# Minibinder design against a pyridoxamine 5'-phosphate oxidase family protein

Target, an Actinomycetes protein or possibly one domain of it: MADKSNALSREEREEFLSEPHIAALSVDSGEEGRAPLTLPIWYQYEPGGELWVMTGTTSRKGVLLTKAGRFSLMVDRMVPTVRYVSVEGPIVSVEPATLAELEEITRRYLPPERVAAYVESAVAVFGEQSVFRMRPQRWLTADLGS

Starting binder, 75 residues: RRKTSEEEEKFRSELLADFELLMQAEEKLDELEESDDDGDGDDEDEEEEKKKKLEKYKEKFIDYIVEIIEEFLEQ

The two are predicted to dock like this:
Amino acid sequence: MADKSNALSREEREEFLSEPHIAALSVDSGEEGRAPLTLPIWYQYEPGGELWVMTGTTSRKGVLLTKAGRFSLMVDRMVPTVRYVSVEGPIVSVEPATLAELEEITRRYLPPERVAAYVESAVAVFGEQSVFRMRPQRWLTADLGS
Amino acid sequence: RRKTSEEEEKFRSELLADFELLMQAEEKLDELEESDDDGDGDDEDEEEEKKKKLEKYKEKFIDYIVEIIEEFLEQ
Repeated sequence: MADKSNALSREEREEFLSEPHIAALSVDSGEEGRAPLTLPIWYQYEPGGELWVMTGTTSRKGVLLTKAGRFSLMVDRMVPTVRYVSVEGPIVSVEPATLAELEEITRRYLPPERVAAYVESAVAVFGEQSVFRMRPQRWLTADLGS
Repeated sequence: RRKTSEEEEKFRSELLADFELLMQAEEKLDELEESDDDGDGDDEDEEEEKKKKLEKYKEKFIDYIVEIIEEFLEQ
């Protein structure tokens, strides 16, 4: 309740999350005395839908996401106003990533002229990738002005 | 001159993408080095070729990173 006066509406937070911000992913480390793993990540989201991330199936992120079964994700901006959206929830599916999903998320974040080269390189050097889909469950948001 | 918010976001996105490619290439190389003793002699030529290819990818990704940084600083 303390943030209610600065909180975003449901429509505002979903619209903001649908924009291609570089997110901070946070996932439980699964170890006593160790903080959650927190790293930058790309994600895909459409208002009203599930949020997904793509990462190596056997990578540390992939292993921890599988073990924890949930994660949180935060995006922000500084212009035109200072704003953040944090969302967390359970992972509701884990599927092998498709080429189409790689192309989709790449187009979301990179200039059009870089997409083909990035996808070709990723196919060449990435190990097996999984898509982790999360149902947004809890939100923390604020717009703090400029 | 100052960078716009859009220029900064483009820079960060491209930099993260190329760093991820570089890290993945390094991780694959580490996996190949850890399994050097698994193969028989016939497989060693293929594994060496994979290592060489990955090293060339690493050089390419480093070059991209340098170019992205130089372009951003030139403005």

The site combines target strand residues Pro40 and Ile41, loop residues such as Ile22, Trp42, Leu110, Pro111 and Phe126, and a helical face bearing Arg114, Tyr118, Ser121 and Val125. The binder lays its first helix across this surface, with support from Tyr57 and Phe61 on its second.

All structures and outcomes here are computed predictions, and real binding may differ. Each trial modifies the best design so far, called the parent.

## Trial 1: E14Q + E20D

On the binder's first helix, Glu14 touches target Pro111 and forms a salt bridge with target Arg114, while Glu20 lies against target Phe126. Following these changes, the target is predicted to be bound far more weakly than by the parent. No reliable complex emerges. The shorter, less helix-friendly aspartate may be responsible, but its effect cannot be separated from that of Gln14.

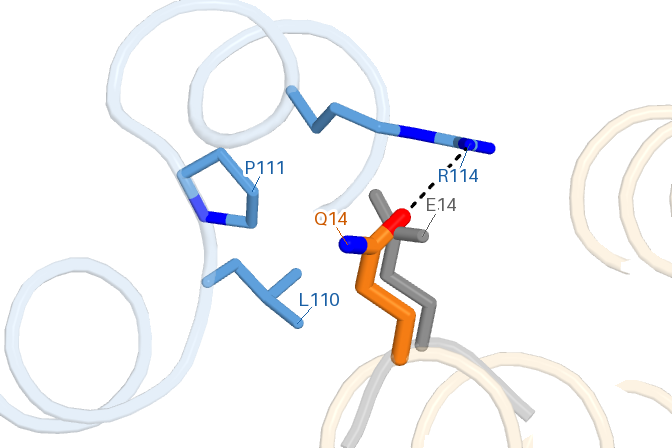
E14Q near target Leu110, Pro111 and Arg114, with the old side chain gray, the new one orange and target residues blue. Each close-up shows one of several predicted models, with close polar atoms joined by dashes; the text follows the consensus of the predictions, so the two can differ.

## Trial 2: L16M + L21R

Binder Leu16 rests on target Ile22 and Pro40, and binder Leu21 sits among target Tyr118, Ser121, Ala122 and Phe126. The pair sharply weakens predicted affinity, leaving the binder's placement uncertain. Putting a charged arginine into a largely nonpolar patch is a plausible cause, though methionine may contribute.

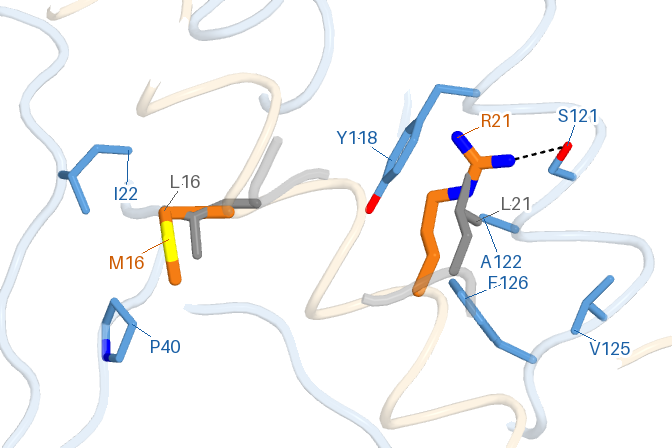
L16M and L21R with target Ile22, Pro40, Tyr118 and Phe126.

## Trial 3: L16A + A17F

Binder Leu16 covers target Ile22 and Pro40, while the small Ala17 beside it meets target Trp42, Leu110 and Tyr118. Modelled binding places this design far below the parent, again without a dependable arrangement. Phenylalanine probably finds too little room at 17, and alanine would give up nonpolar surface at 16.

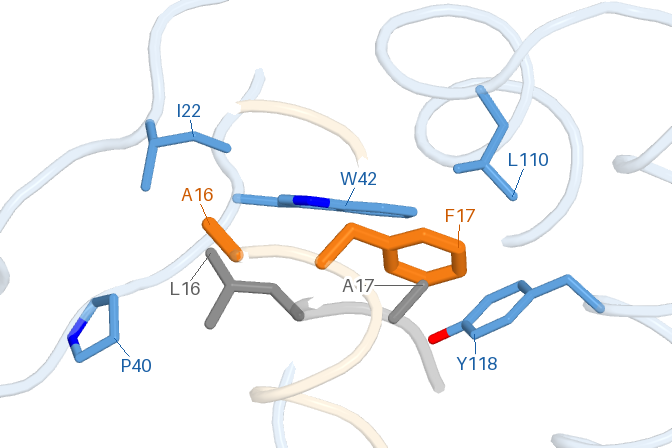
L16A and A17F with target Ile22, Pro40, Trp42, Leu110 and Tyr118.

## Trial 4: E20Q + L21F

Binder Glu20 and Leu21 both touch target Phe126, and the leucine also reaches target Tyr118, Ser121 and Ala122. The changes are roughly neutral for predicted binding. Gln20 only grazes target Pro40, and Phe21 settles against target Ser121, Val125 and Phe126. Binder Glu9 and Ser13 gain hydrogen bonds while binder Ala17, Gln24 and Ala25 lose contacts, so gains and losses may cancel.

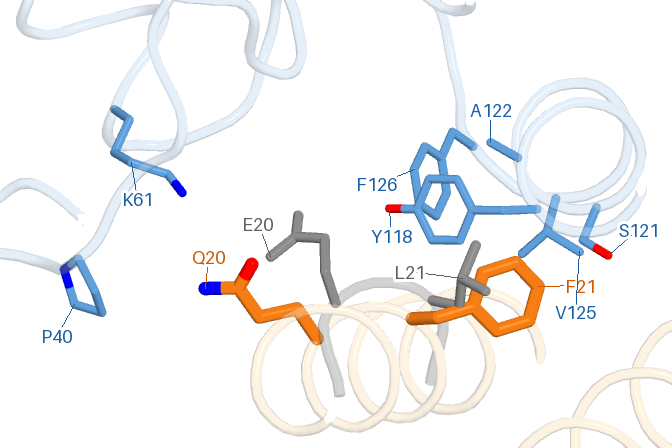
E20Q and L21F with target Pro40, Ser121, Val125 and Phe126.

## Trial 5: L16F + Q24K

Binder Leu16 contacts target Ile22 and Pro40, and binder Gln24 lies over target Val125 and Phe126. With these changes, the target is expected to be bound about as well as before. Phe16 extends to target Ile41 and Trp42, and Lys24 keeps the glutamine's partners. Binder Ser5 gains a contact, but binder Glu20 and Ala25 lose theirs, perhaps offsetting the ring's wider reach.

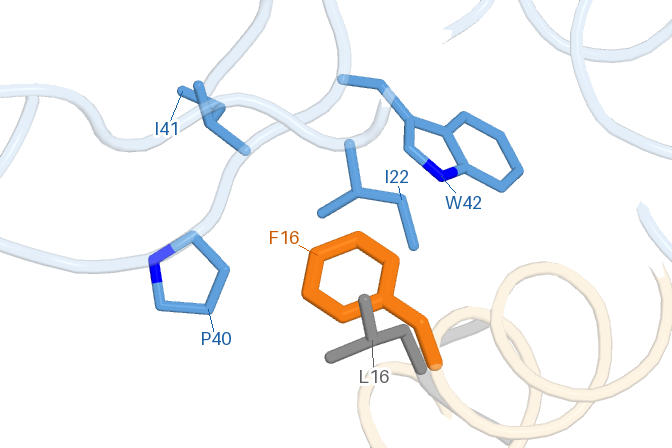
L16F with target Ile22, Pro40, Ile41 and Trp42.

## Trial 6: S13A + A17G

Binder Ser13 only brushes target Ile22, Trp42, Tyr109 and Leu110. One turn along, binder Ala17 meets target Trp42, Leu110 and Tyr118. The pair improves predicted affinity and becomes the parent.

Ala13 nestles against target Ile22 and Tyr109, and its backbone hydrogen-bonds to target Trp42. The Gly17 backbone bonds to target Tyr118. Binder Ser5 and Glu9 also engage target Val79 and His21 respectively, although binder Lys10 leaves target Pro111. Smaller side chains probably let the helix come close enough for its backbone to participate.

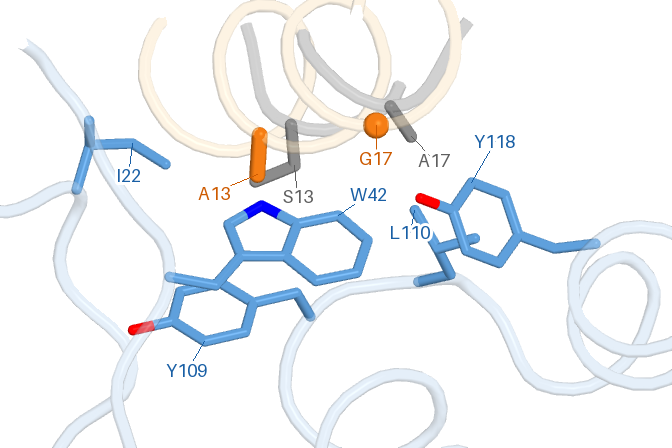
S13A and A17G with target Ile22, Trp42, Tyr109 and Tyr118.

## Trial 7: Q24K + K28R

Binder Gln24 touches target Val125 and Phe126. Binder Lys28 now hydrogen-bonds to the backbones of both and leans on the valine. Predicted binding is level with the parent, which stays. Lys24 retains both contacts, and Arg28 keeps its contact and bond with Val125. These long polar side chains appear to do similar jobs.

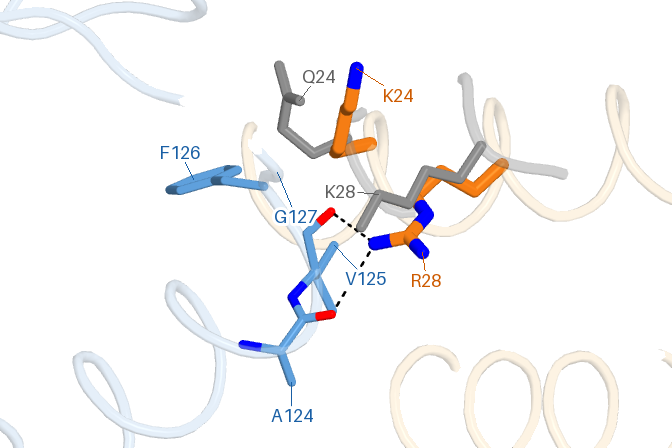
Q24K and K28R with target Val125 and Phe126.

## Trial 8: E20Q + K28R

Binder Glu20 forms a salt bridge with target Lys61 and touches target Phe126, while binder Lys28 bonds to the target backbone at Val125 and Phe126. The changes help predicted binding, and both are carried forward. Yet Gln20 and Arg28 make only faint contacts, so the interface does not explain the gain. Each appeared earlier in a neutral pair, and neither can be credited alone.

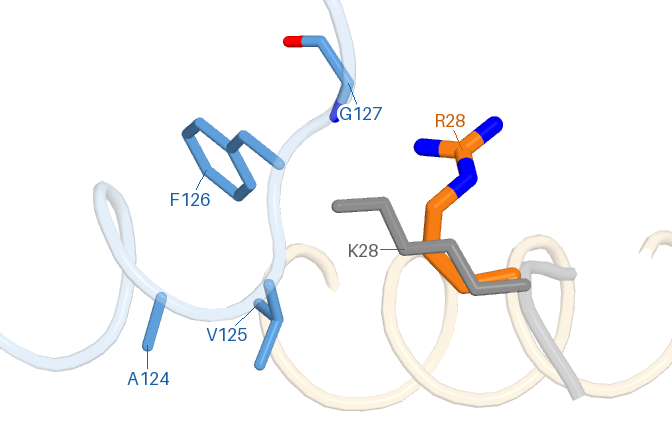
K28R with target Ala124, Val125, Phe126 and Gly127.

## Trial 9: R12Y + Q24K

Binder Arg12 skims target Ile22, and binder Gln24 rests on target Val125 and Phe126. Following the changes, the target is predicted to be bound less well than by the parent. Tyr12 and Lys24 keep the same partners, and binder Lys60 even gains a hydrogen bond to target Ser121. The contacts offer no clear reason for the decline.

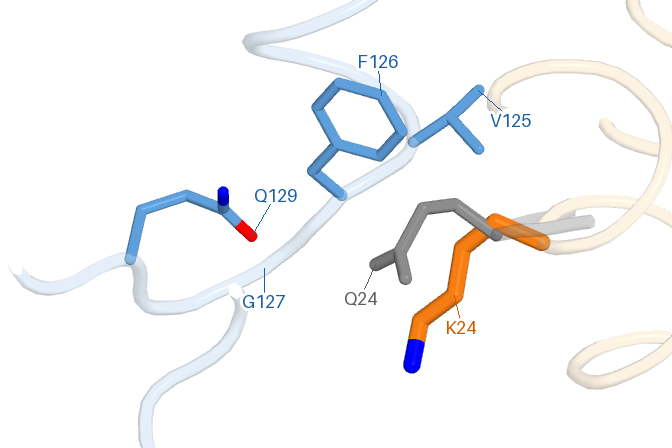
Q24K with target Val125, Phe126, Gly127 and Gln129.

## Trial 10: A13S + Q20I

Binder Ala13 fits against target Ile22 and Tyr109 and bonds to target Trp42. Binder Gln20 lightly touches target Lys61, Tyr118 and Phe126. This pair greatly weakens predicted affinity. Ser13 keeps only a glancing contact with Ile22, Ile20 hardly reaches Trp42, and binder Leu16 loses target Ile41 and Trp42. Serine's hydroxyl may unsettle the close fit, and branched isoleucine may also suit position 20 poorly.

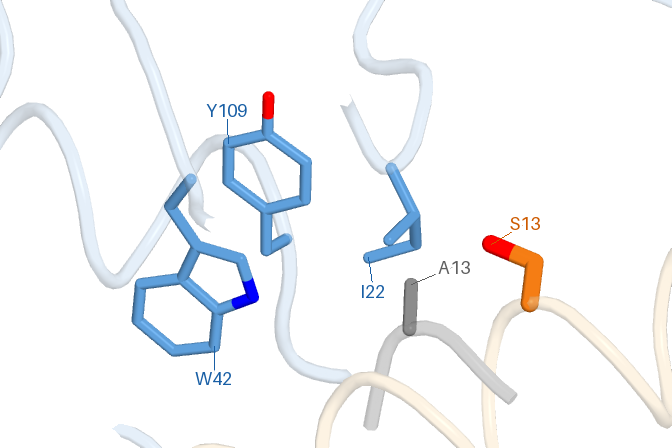
A13S with target Ile22, Trp42 and Tyr109.

## Trial 11: D36Y + K53M

Binder Asp36 on the first helix and Lys53 on the second have no lasting target contacts. Modelled binding puts the design far below the parent. Tyr36 stays clear of the target, and Met53 just grazes target Ala124. The contacts do not account for this, though replacing charges with hydrophobic groups might disturb the binder itself.

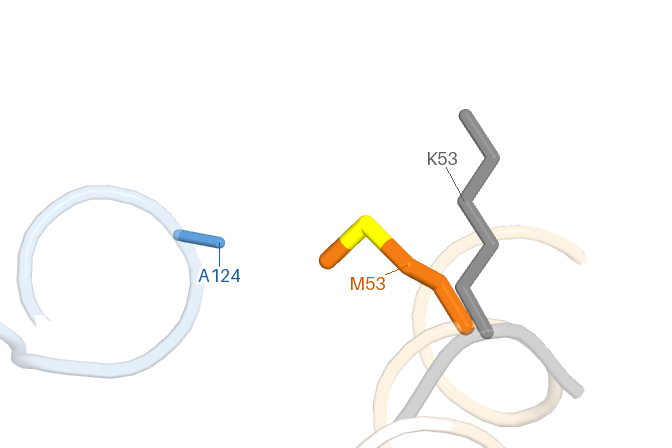
K53M near target Ala124.

## Trial 12: L16R + Y64W

Binder Leu16 lies against target Pro40, Ile41 and Trp42. On the second helix, binder Tyr64 touches and hydrogen-bonds to target Arg114. The changes badly hurt predicted binding, and no trustworthy complex results. Arginine would bring charge into a hydrophobic patch, while tryptophan adds bulk and removes the tyrosine hydroxyl. Either could matter.

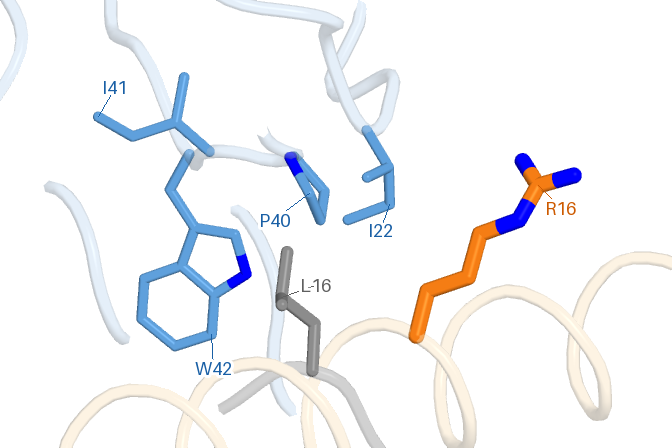
L16R with target Ile22, Pro40, Ile41 and Trp42.

## Trial 13: S5E + Q24K

Binder Ser5 touches target Val79, and binder Gln24 covers target Val125 and Phe126. With this pair, the target is expected to be bound far more weakly. Lys24 keeps its partners, and Glu5 bonds to the backbone of target Met78 and Val79. Meanwhile target Arg114 trades its salt bridge with binder Asp18 for ones with binder Glu67 and Glu71. The larger residue at 5 may shift the binder unfavorably despite the added bonds.

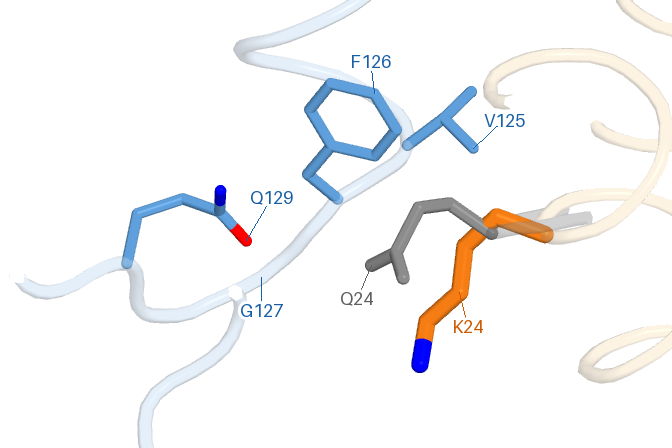
Q24K beside target Val125, Phe126, Gly127 and Gln129.

## Trial 14: R12Y + E67R

Binder Arg12 brushes target Ile22, while Glu67 on the binder's second helix has no steady partner. Predicted affinity is essentially unchanged, and the parent stays. Tyr12 remains marginal and Arg67 makes no lasting contact, consistent with both lying outside the core interface.

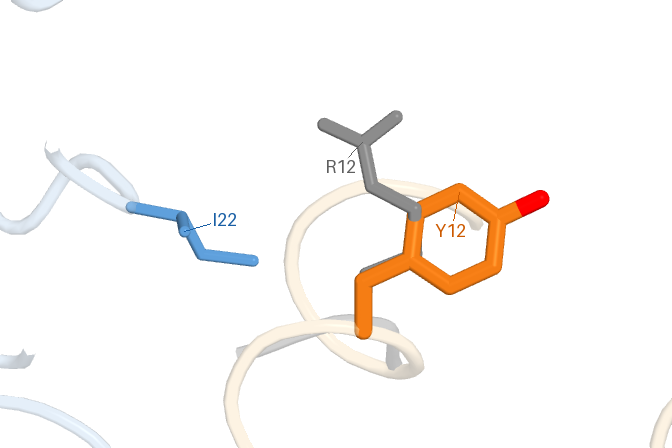
R12Y near target Ile22.

## Trial 15: E14Q + D18E

In the current parent, binder Glu14 touches target Leu110 and Pro111 but has no salt bridge, while binder Asp18 pairs with target Arg114. Modelled binding places this design above the parent, and both changes are kept.

Gln14 holds the same contacts. Glu18 preserves the salt bridge and adds contact with target Tyr118, plausibly through its extra methylene. Unlike in trial 1, removing the charge at 14 costs no salt bridge, though the two changes' contributions remain unseparated.

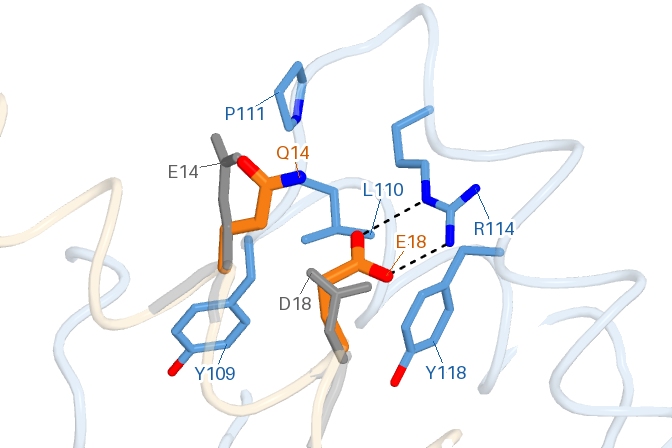
E14Q and D18E with target Leu110, Pro111, Arg114 and Tyr118.

## Trial 16: Q24K + E67R

Binder Gln24 still meets target Val125 and Phe126, and binder Glu67 has no consistent contact. The changes are about neutral for predicted binding and are not kept. Lys24 retains both partners, Arg67 finds none, and binder Gln20 gains contact with target Phe126. The interface seems little altered.

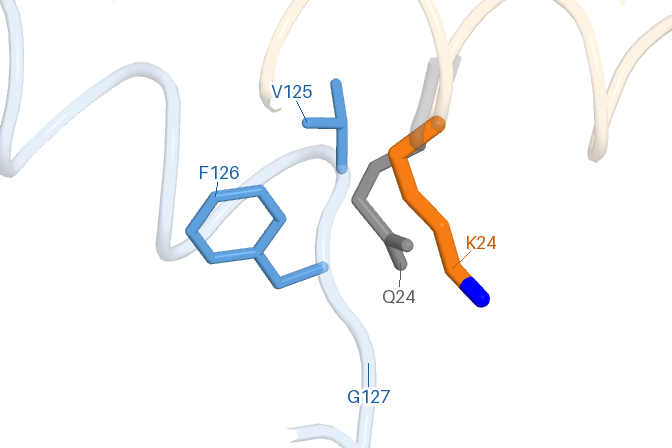
Q24K with target Val125, Phe126 and Gly127.

## Best design

The best design comes from trial 15 and carries S13A + E14Q + A17G + D18E + E20Q + K28R. It is predicted to bind far better than the starting binder, with a confidently modelled interface.

Final sequence: RRKTSEEEEKFRAQLLGEFQLLMQAEERLDELEESDDDGDGDDEDEEEEKKKKLEKYKEKFIDYIVEIIEEFLEQ

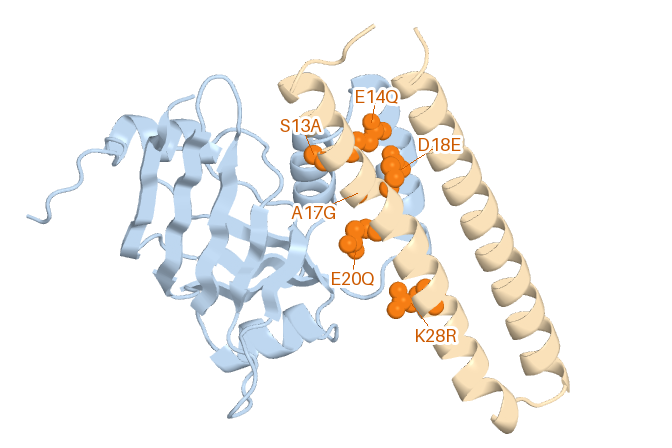
The whole final complex, with the target pale blue, the binder pale orange and side chains that differ from the start as orange spheres.

## What the target wants

The predictions favor a closely seated first helix, with alanine at binder position 13 and glycine at 17 allowing backbone hydrogen bonds to target Trp42 and Tyr118. They favor hydrophobic residues at binder 16, against target Pro40, Ile41 and Trp42, and at 21, against target Tyr118 and Phe126. Leucine serves at both, and phenylalanine appears tolerated.

Target Arg114 is best matched by glutamate at binder 18, accompanied by glutamine at 14. Glutamine at 20 is favored together with arginine at 28, while 24 usually accepts lysine without benefit. On the binder's second helix, aromatic Tyr57 and Phe61 cover target Val125, and Tyr64 meets target Arg114.

Because every change came paired, the cautions are inferences. The predictions argue against arginine at binder 16 or 21, bulk at 17, serine at 13, aspartate or isoleucine at 20, glutamate at 5, tryptophan at 64, and hydrophobic replacements at 36 and 53.